A protein surface that mixes exposed hydrocarbon with charged and polar groups poses two problems at once: a binder has to cover the greasy patches, and it has to offer partners to any polar groups it cuts off from water. The site considered here is such a surface, made mostly of helices and loops. It lies on a NIF system FeS cluster assembly NifU N-terminal domain-containing protein from unclassified Candidatus Hydrogenedentes, and the binder is a nanobody.

Target sequence: MNYGSGVEKWVSKAHARKELDRVDGCFEGVNPVCGDSLRFEVKITEGRITGLRWKGYGCPPTLAAAEIITTLAEEKKITELSDITFERIFSELPNLPETSRHAVELALEVFQKAIGNILEGRHCAVTKNLGKLQ

Starting nanobody: QVQLVESGGGLVQAGGSLRLSCAASGFTDSVWRMEWYRQAPGKEREGVAGVLYLGHGTRYADSVKGRFTISRDNAKNTVYLQMNSLKPEDTAVYYCNVLTVNDLLDIRRYWGQGTQVTVSA

Folding the sequences together gives this model.
């Protein structure tokens, strides 16, 4: 499939990133219907995201969205994340089909839950059904 | 100073709809999470729906899936709960709940005063 040059650009940036030396929290989301999976790993120092990495399997838009989130969120304080919205991420992926909206939604959900795990004293969790109330 | 004000409750016949709103004001910390809970007479308070502030991370109790929809308007600091196909079992006081975080990673939870929803047979 052709997802546009934005997707290709962002996915290629992910392949160059080094792994974190410390992981303070993480979350892995899996969609069993389409087979997409994504894990975010987060390093936090003094309330700031000093390392953010993802690992994933799925369609290129999911991986691109994860890399966009990483670029936007790295080096920000937890309290400075309000600009990392669906619309902001979608704007980096010109010509992405509407049918790929779920890819951006998955990436945002996994990212927020990885941060949430740190804030709420949980380390890592895996769920087969994203969106379930815990 | 910090206020959570629920509105939109009332009396409705089974099968009807209501839309609840929760307006949040006076927060100096970042709002990380907004949730709806409910408490029926003689029962424990239970989670109904939640939304994370950065994206489409929504979740619902099994008993309301497909009937209720949570959404938010970050510009107005307001969360909504659209309740369709209401049942007498949905009768409860509905509470808005906000979880905040500050630069020291302190987490605080705030509750509204609640709005009554009554669903008649």
């Amino acid at each position: 499939m052709n997802y546009g040059s934005g997707v290709e650009k962002w996915v290629s940036k992910a392949h160059a990133r080094k792994e974190l030396d410390r992981v303070d929290g993480c979350f892995e989301g899996v969609n069993p219907v389409c087979g997409d999976s994504l894990r975010f790993e987060v390093k936090i120092t003094e309330g700031r995201i000093t390392g953010l990495r993802w690992k994933g399997y799925g369609c290129p838009p999911t991986l691109a969205a994860a890399e966009i989130i990483t670029t936007l969120a790295e080096e920000k304080k937890i309290t400075e994340l309000s600009d990392i919205t669906f619309e902001r991420i979608f704007s980096e992926l010109p010509n992405l089909p509407e049918t790929s909206r779920h890819a951006v939604e998955l990436a945002l959900e996994v990212f927020q839950k990885a941060i949430g795990n740190i804030l709420e004293g949980r380390h890592c969790a895996v769920t087969k059904n994203l969106g379930k109330l815990q | 100073q910090v206020q959570l004000v629920e509105s939109g409750g009332g009396l409705v016949q089974a099968g009807g709809s209501l839309r609840l709103s929760c307006a949040a004001s006076g927060f100096t910390d970042s709002v990380w999470r907004m949730e709806w809970y409910r408490q029926a007479p003689g029962k424990e308070r239970e989670g109904v729906a939640g939304v994370l502030y950065l994206g489409h991370g929504t979740r619902y109790a099994d008993s309301v899936k497909g009937r209720f929809t949570i959404s938010r308007d970050n510009a107005k600091n307001t969360v909504y709960l659209q309740m369709n196909s209401l049942k007498p079992e949905d009768t409860a006081v509905y509470y808005c709940n906000v979880l905040t975080v500050n630069d020291l990673l302190d987490i605080r939870r705030y509750w509204g005063q609640g709005t009554q929803v009554t669903v008649s047979a």

All structures and binding outcomes below are computed predictions, not laboratory measurements. Residues are numbered sequentially along each chain, not by an antibody scheme, and belong to the nanobody unless marked as the target's.

At the start, W32 in CDR1 lies against target I115, G116 and L119, while R33 forms a salt bridge with target E120. Each round edits the working design, the best one found so far.

## Round 1: D103S/I107V

In CDR3, D103 forms a salt bridge with target K77 and a hydrogen bond with target T79, and I107 rests on target L119. With the edits, predicted binding is reduced, and no reliable pose emerges. Serine cannot supply the charge and valine offers less surface, so either loss could be responsible.

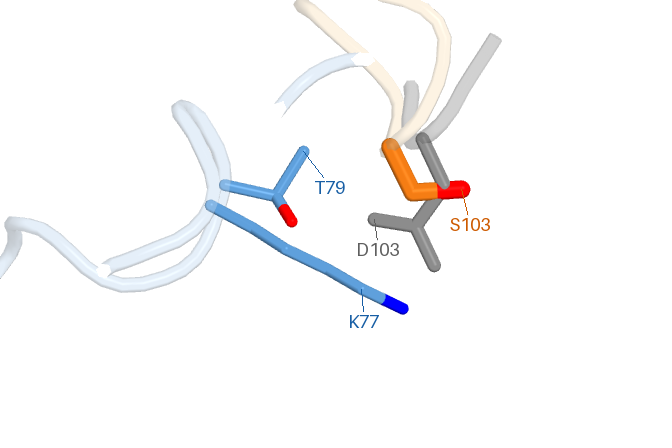
D103S is overlaid on the earlier pose near target K77 and T79, with the old side chain gray, the new one orange and target residues blue. Only one of the repeated predictions is pictured each time, with dashes for its possible hydrogen bonds; some don't hold up in repeat predictions, and the text doesn't count them.

## Round 2: L54F/G55E/L105I

L54 in CDR2 sits among target L81, S82, F111 and Q112, and G55 grazes that glutamine. L105 in CDR3 meets target G47 and I78. The modelled interaction gets much weaker, leaving the nanobody's placement uncertain. Two enlarged neighbours may crowd CDR2, though the altered branching at 105 could also matter.

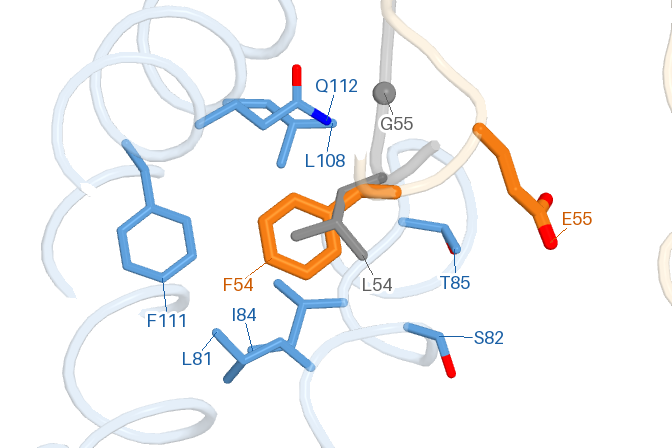
L54F and G55E are shown with target L81, S82, F111 and Q112.

## Round 3: L54I/D103S/I107V

The edits of round 1 return, joined by an isomer swap at L54, beside target L81 and Q112. This set is predicted to impair binding severely and yields no trustworthy pose. The drop is larger than in round 1, suggesting that isoleucine at 54 adds a cost in this background.

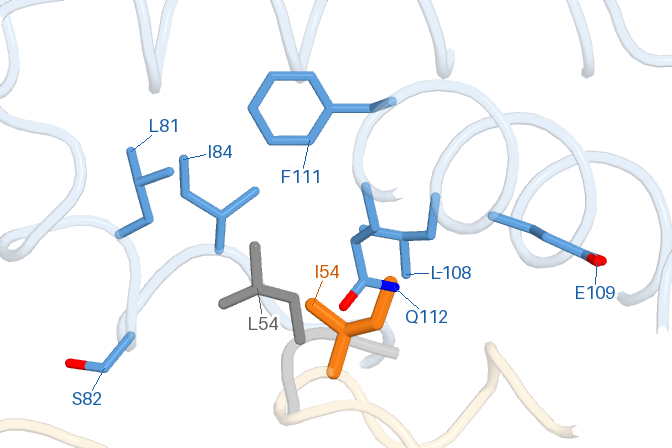
L54I is laid onto the earlier pose beside target L81, S82 and Q112.

## Round 4: L52W/Y53F/I107L

In CDR2, L52 touches target Q112 and Y53 touches target L81 and S82, while I107 contacts target L119. Predicted binding is essentially unchanged, so the edits are not kept. W52 adds target K113, F53 trades target S82 for Q112, and L107 adds target E120, but L54 loses target F111. New contacts need not bring a net gain.

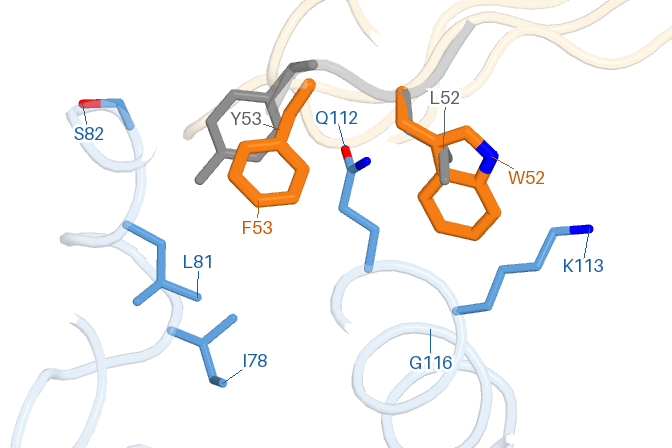
Y53F and L52W appear with target L81, S82, Q112 and K113.

## Round 5: G47R/Y53G/D103E

The nanobody's framework G47 brushes target L133, Y53 covers target L81 and S82, and D103 pairs with target K77. These edits are predicted to destabilize the complex greatly. There is no dependable structure to inspect, but removing a ring, lengthening the acid and inserting a bulky cation are all plausible costs.

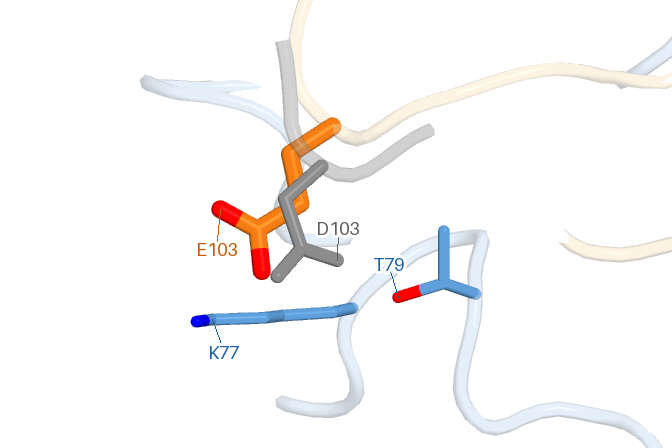
D103E is superimposed on the earlier pose next to target K77 and T79.

## Round 6: V101E/N102Q/I107F

V101 and I107 both lean on target L119, and N102 skims target T79. The change is expected to reduce affinity sharply, and the pose is unresolved. A carboxylate beside a leucine would shed water without gaining a partner, which makes V101E a suspect, although it is not tested alone.

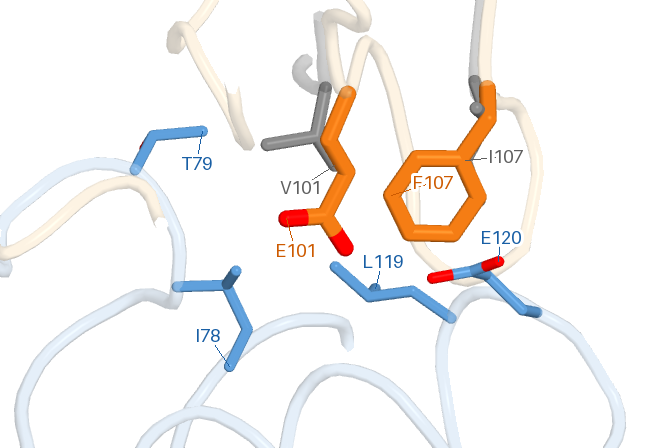
V101E and I107F are placed on the earlier pose near target I78, L119 and E120.

## Round 7: S30G/N102D

S30 in CDR1 lies against target T79, which N102 only just reaches. The modelled interaction stays about as strong, and the starting nanobody remains the working design. G30 makes no lasting contact and D102 stays marginal, so the serine's contact seems to be worth little here.

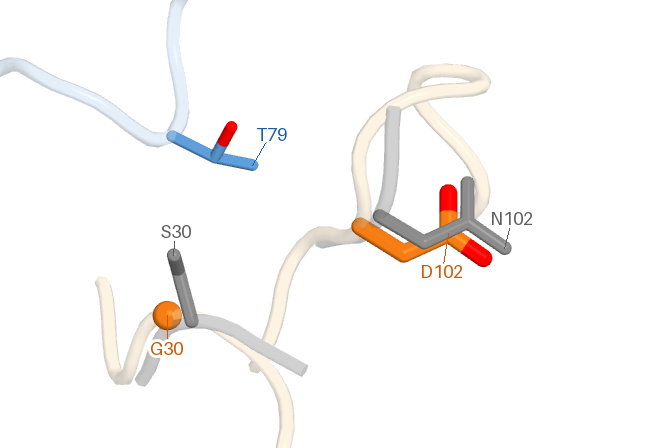
S30G and N102D are drawn with target T79.

## Round 8: G50Y/Y53F/I107L

G50 in CDR2 scarcely meets target L133, while Y53 rests on target L81 and S82 and I107 on target L119. Predicted binding is improved, and this becomes the working design.

Y50 now lies against target L133, as R59 lets go of target G131, K132 and L133. F53 contacts target L81 and Q112, and L107 spans target L119 and E120. Those two edits brought no gain alongside L52W in round 4, so the tyrosine ring is a likely contributor, though the comparison does not isolate it.

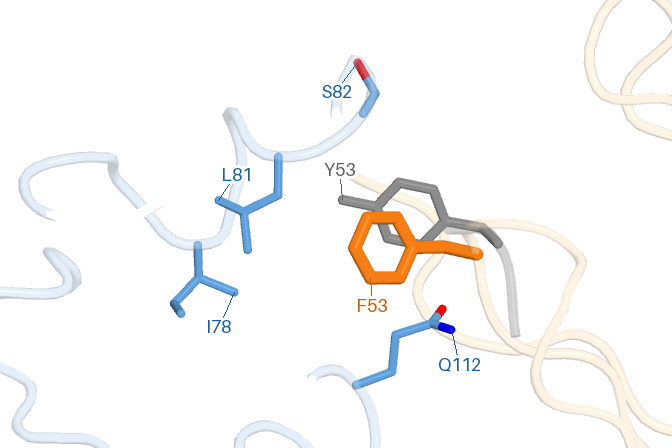
Y53F is shown among target I78, L81, S82 and Q112.

## Round 9: L54S/N102H

L54 now contacts target S82, I84 and Q112, with a backbone hydrogen bond to the last, and N102 still grazes target T79. The pair is predicted to impair binding heavily, and the nanobody cannot be placed with confidence. A small polar serine probably covers this partly hydrophobic patch poorly, though the histidine may share the blame.

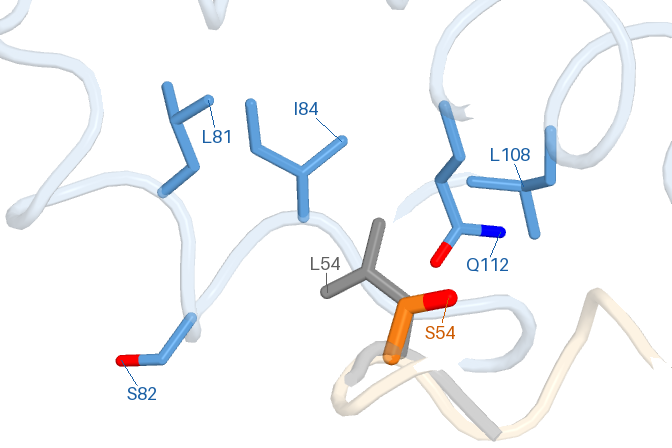
L54S is overlaid on the earlier pose by target S82, I84 and Q112.

## Round 10: V51I/L54F

V51 has no persistent target contact, whereas L54 sits against target S82, I84 and Q112. The modelled interaction gets weaker. In a shifted pose, F54 touches target L81 and S82 without the hydrogen bond, F53 leaves target L81 and Q112, and H56 leaves target F86. The ring may fit only by displacing its neighbours.

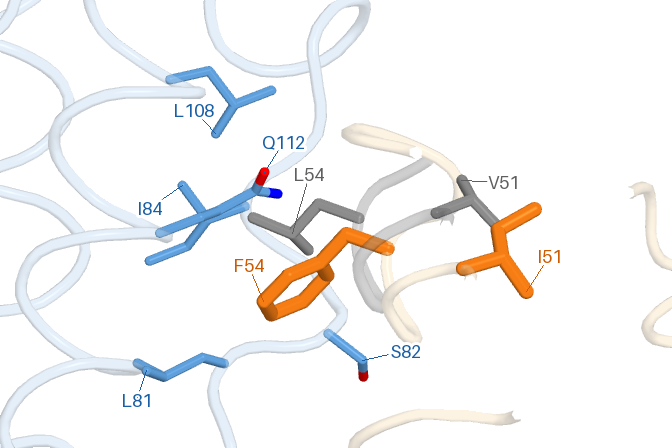
L54F and V51I appear with target L81, S82, I84 and Q112.

## Round 11: G47N/L52I/N102R

L52 lies across target Q112 and K113. The nanobody's G47 and N102 lightly touch target L133 and T79, respectively. Predicted binding is greatly reduced, with no credible pose. Branching near the backbone at 52 or a new positive charge at 102 might interfere, but the cause cannot be read from contacts.

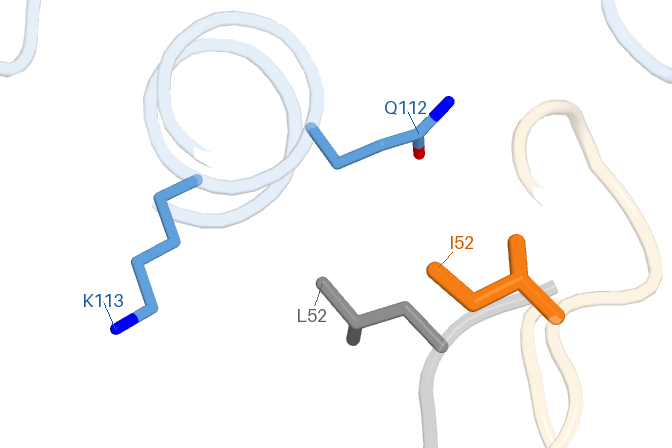
L52I is drawn beside target Q112 and K113.

## Round 12: Y50G/V51I/L52W

Y50 covers target L133, V51 holds no steady contact, and L52 meets target Q112 and K113. The edits are expected to reduce affinity. G50 loses its contact and W52 touches only target Q112, while F53 parts from target Q112 and L54 from target S82. This fits a useful role for Y50, although V51I is also common to this setback and round 10.

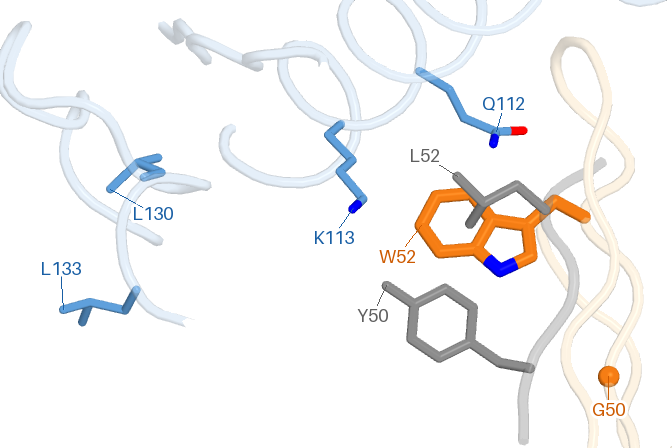
L52W and Y50G are shown with target Q112, K113, L130 and L133.

## Round 13: L52W/L54I/T100E

L52 and L54 both contact target Q112, with L54 also on target S82 and I84. T100 in CDR3 has no regular partner on the target. The combination is predicted to stabilize the complex, and all three edits are carried forward.

The pose shifts. W52 hydrogen-bonds to target Q112, I54 settles on target L81 and S82, and W32 gains a hydrogen bond to target E120. F53 gives up target L81 and Q112, H56 loses target F86, and E100 makes no steady contact. The new hydrogen bonds may outweigh these losses. Both L52W and L54I appeared in discarded variants, so their value seems to depend on the surrounding sequence.

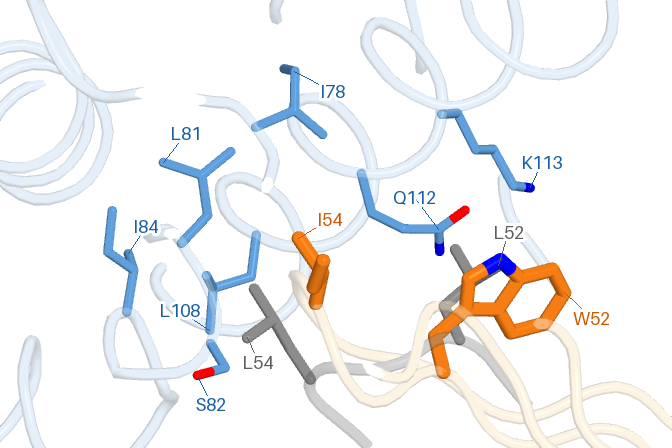
L54I and L52W are seen with target L81, S82, Q112 and K113.

## Round 14: I54L/L105N/L107F

I54 rests on target L81 and S82, L105 on target G47, I78 and L119, and L107 on target L119. The modelled interaction becomes far weaker, and no pose is convincing. Asparagine has roughly leucine's shape but is polar, so it plausibly spoils the hydrophobic cluster. The other edits may add to the damage.

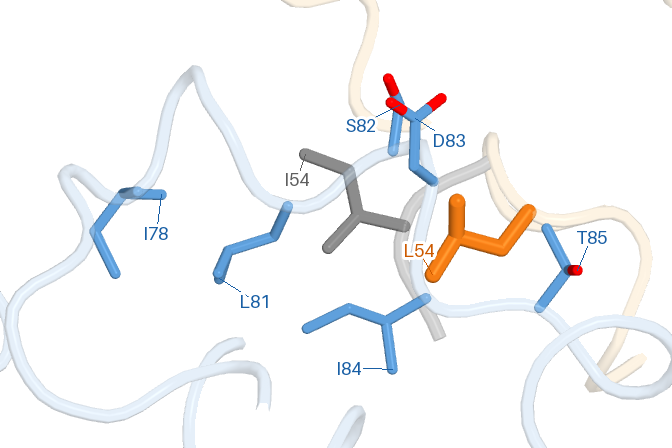
I54L is set onto the earlier pose near target L81, S82 and I84.

## Round 15: F53L/I54L/G55T

F53 now only brushes target S82, I54 contacts target L81 and S82, and G55 skims target I84, L108 and Q112. Editing all three is predicted to destabilize the complex markedly.

L53 touches target S82, L54 reaches target L81, F111 and Q112, and T55 hydrogen-bonds to target Q112. However, W32 and W52 lose their hydrogen bonds, and H56 loses target L108. The local gains apparently come at the expense of a better overall arrangement.

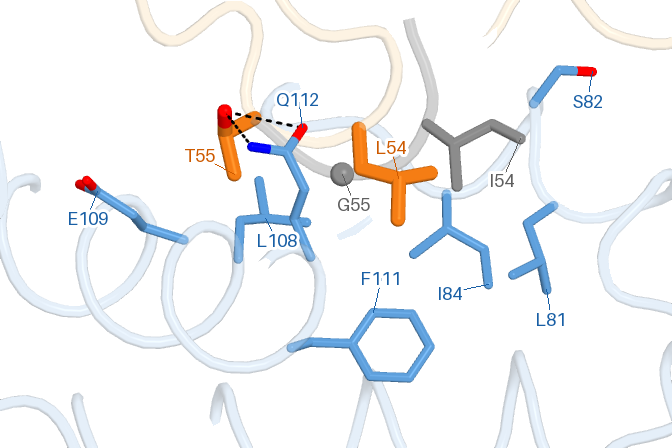
I54L and G55T appear among target L81, L108, F111 and Q112.

## Round 16: S30A/L104G

S30 at this stage touches target T79 and hydrogen-bonds to its backbone, while L104 in CDR3 has no lasting target contact. The pair is expected to enhance affinity and joins the working design.

A30 stays against target T79 without the hydrogen bond, G104 remains out of contact, and L107 regains target E120. These small changes do not clearly explain the gain. Glycine may let CDR3 relax, but the two edits are not separated.

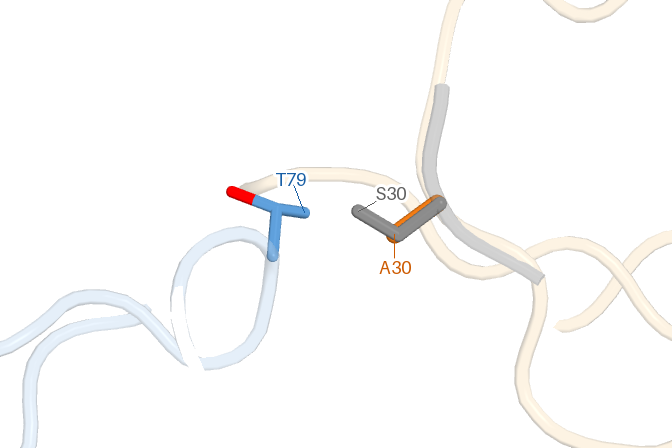
S30A is shown next to target T79.

## Round 17: F53Q/N102Y

Both residues make only glancing contacts, F53 with target S82 and N102 with target T79. Predicted binding is reduced by a wide margin. Q53 lies on target L81 and S82, and Y102 finds no steady partner. I54 exchanges target S82 for F111 and Q112, and G55 forms a backbone hydrogen bond with target I84. As in round 15, both tryptophan hydrogen bonds vanish, suggesting a similar costly rearrangement.

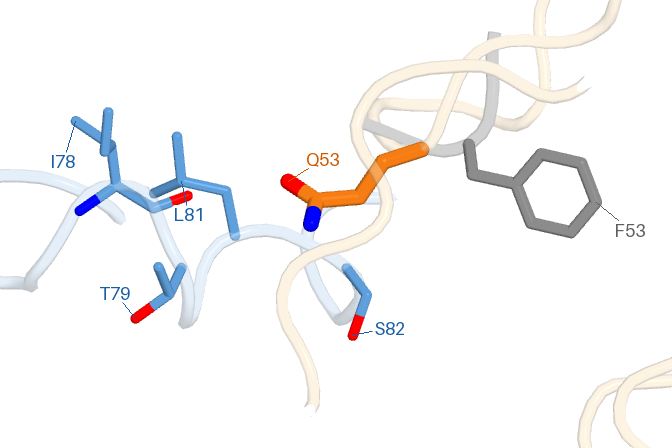
F53Q is drawn with target I78, T79, L81 and S82.

## Round 18: I54L/L107E

I54 contacts target L81 and S82, and L107 lies over target L119 and E120. The edits are predicted to impair binding strongly, leaving no reliable pose. Glutamate would face a leucine and a like charge, a probable mismatch, although every variant carrying I54L has also fared badly.

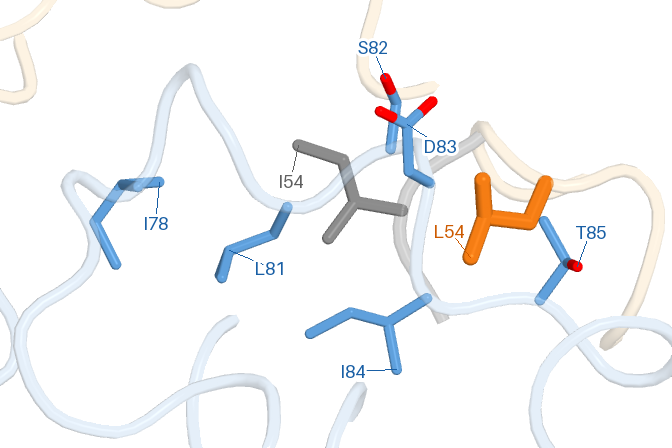
I54L is overlaid on the earlier pose alongside target I78, L81 and S82.

## The final design and what the target wants

The best design overall comes from round 16 and carries S30A/G50Y/L52W/Y53F/L54I/T100E/L104G/I107L. Its predicted binding is greatly improved over the start, and its interface is modelled with moderate confidence.

Final nanobody: QVQLVESGGGLVQAGGSLRLSCAASGFTDAVWRMEWYRQAPGKEREGVAYVWFIGHGTRYADSVKGRFTISRDNAKNTVYLQMNSLKPEDTAVYYCNVLEVNDGLDLRRYWGQGTQVTVSA

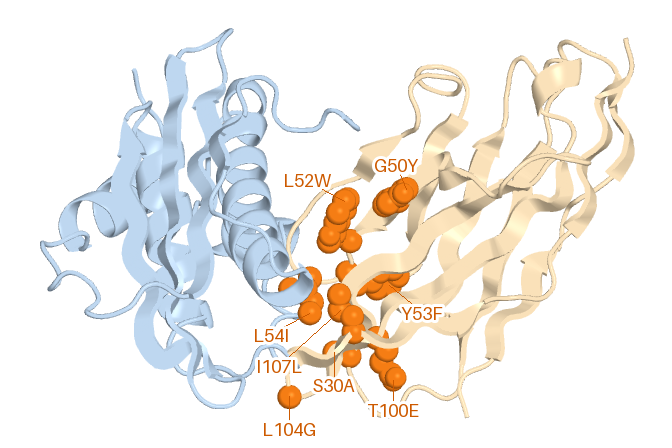
The final complex is shown with the target pale blue, the nanobody pale orange and the side chains that differ from the start as orange spheres.

The predictions favor hydrophobic cover around target L119, supplied by aromatic W32 and aliphatic V101, L105 and L107. Complementary charges flank it, with R33 facing target E120 and D103 facing target K77 and T79. In CDR2, they favor W52 on target Q112, I54 on target L81 and S82, a small G55, and H56 against target E105 and L108. Hydrogen bonds from W32 to target E120 and from W52 to target Q112 accompany the best designs. So do aromatic rings at 50 and 53, though neither is a main contact in the final model.

The predictions disfavor variants with polar or acidic side chains at 101, 105 or 107, a replacement for D103, serine or phenylalanine at 54, or larger residues at 55 or 102. Once W52 and I54 are in place, they also disfavor variants that restore leucine at 54. These preferences all come from combined edits, so each is best treated as dependent on its neighbours.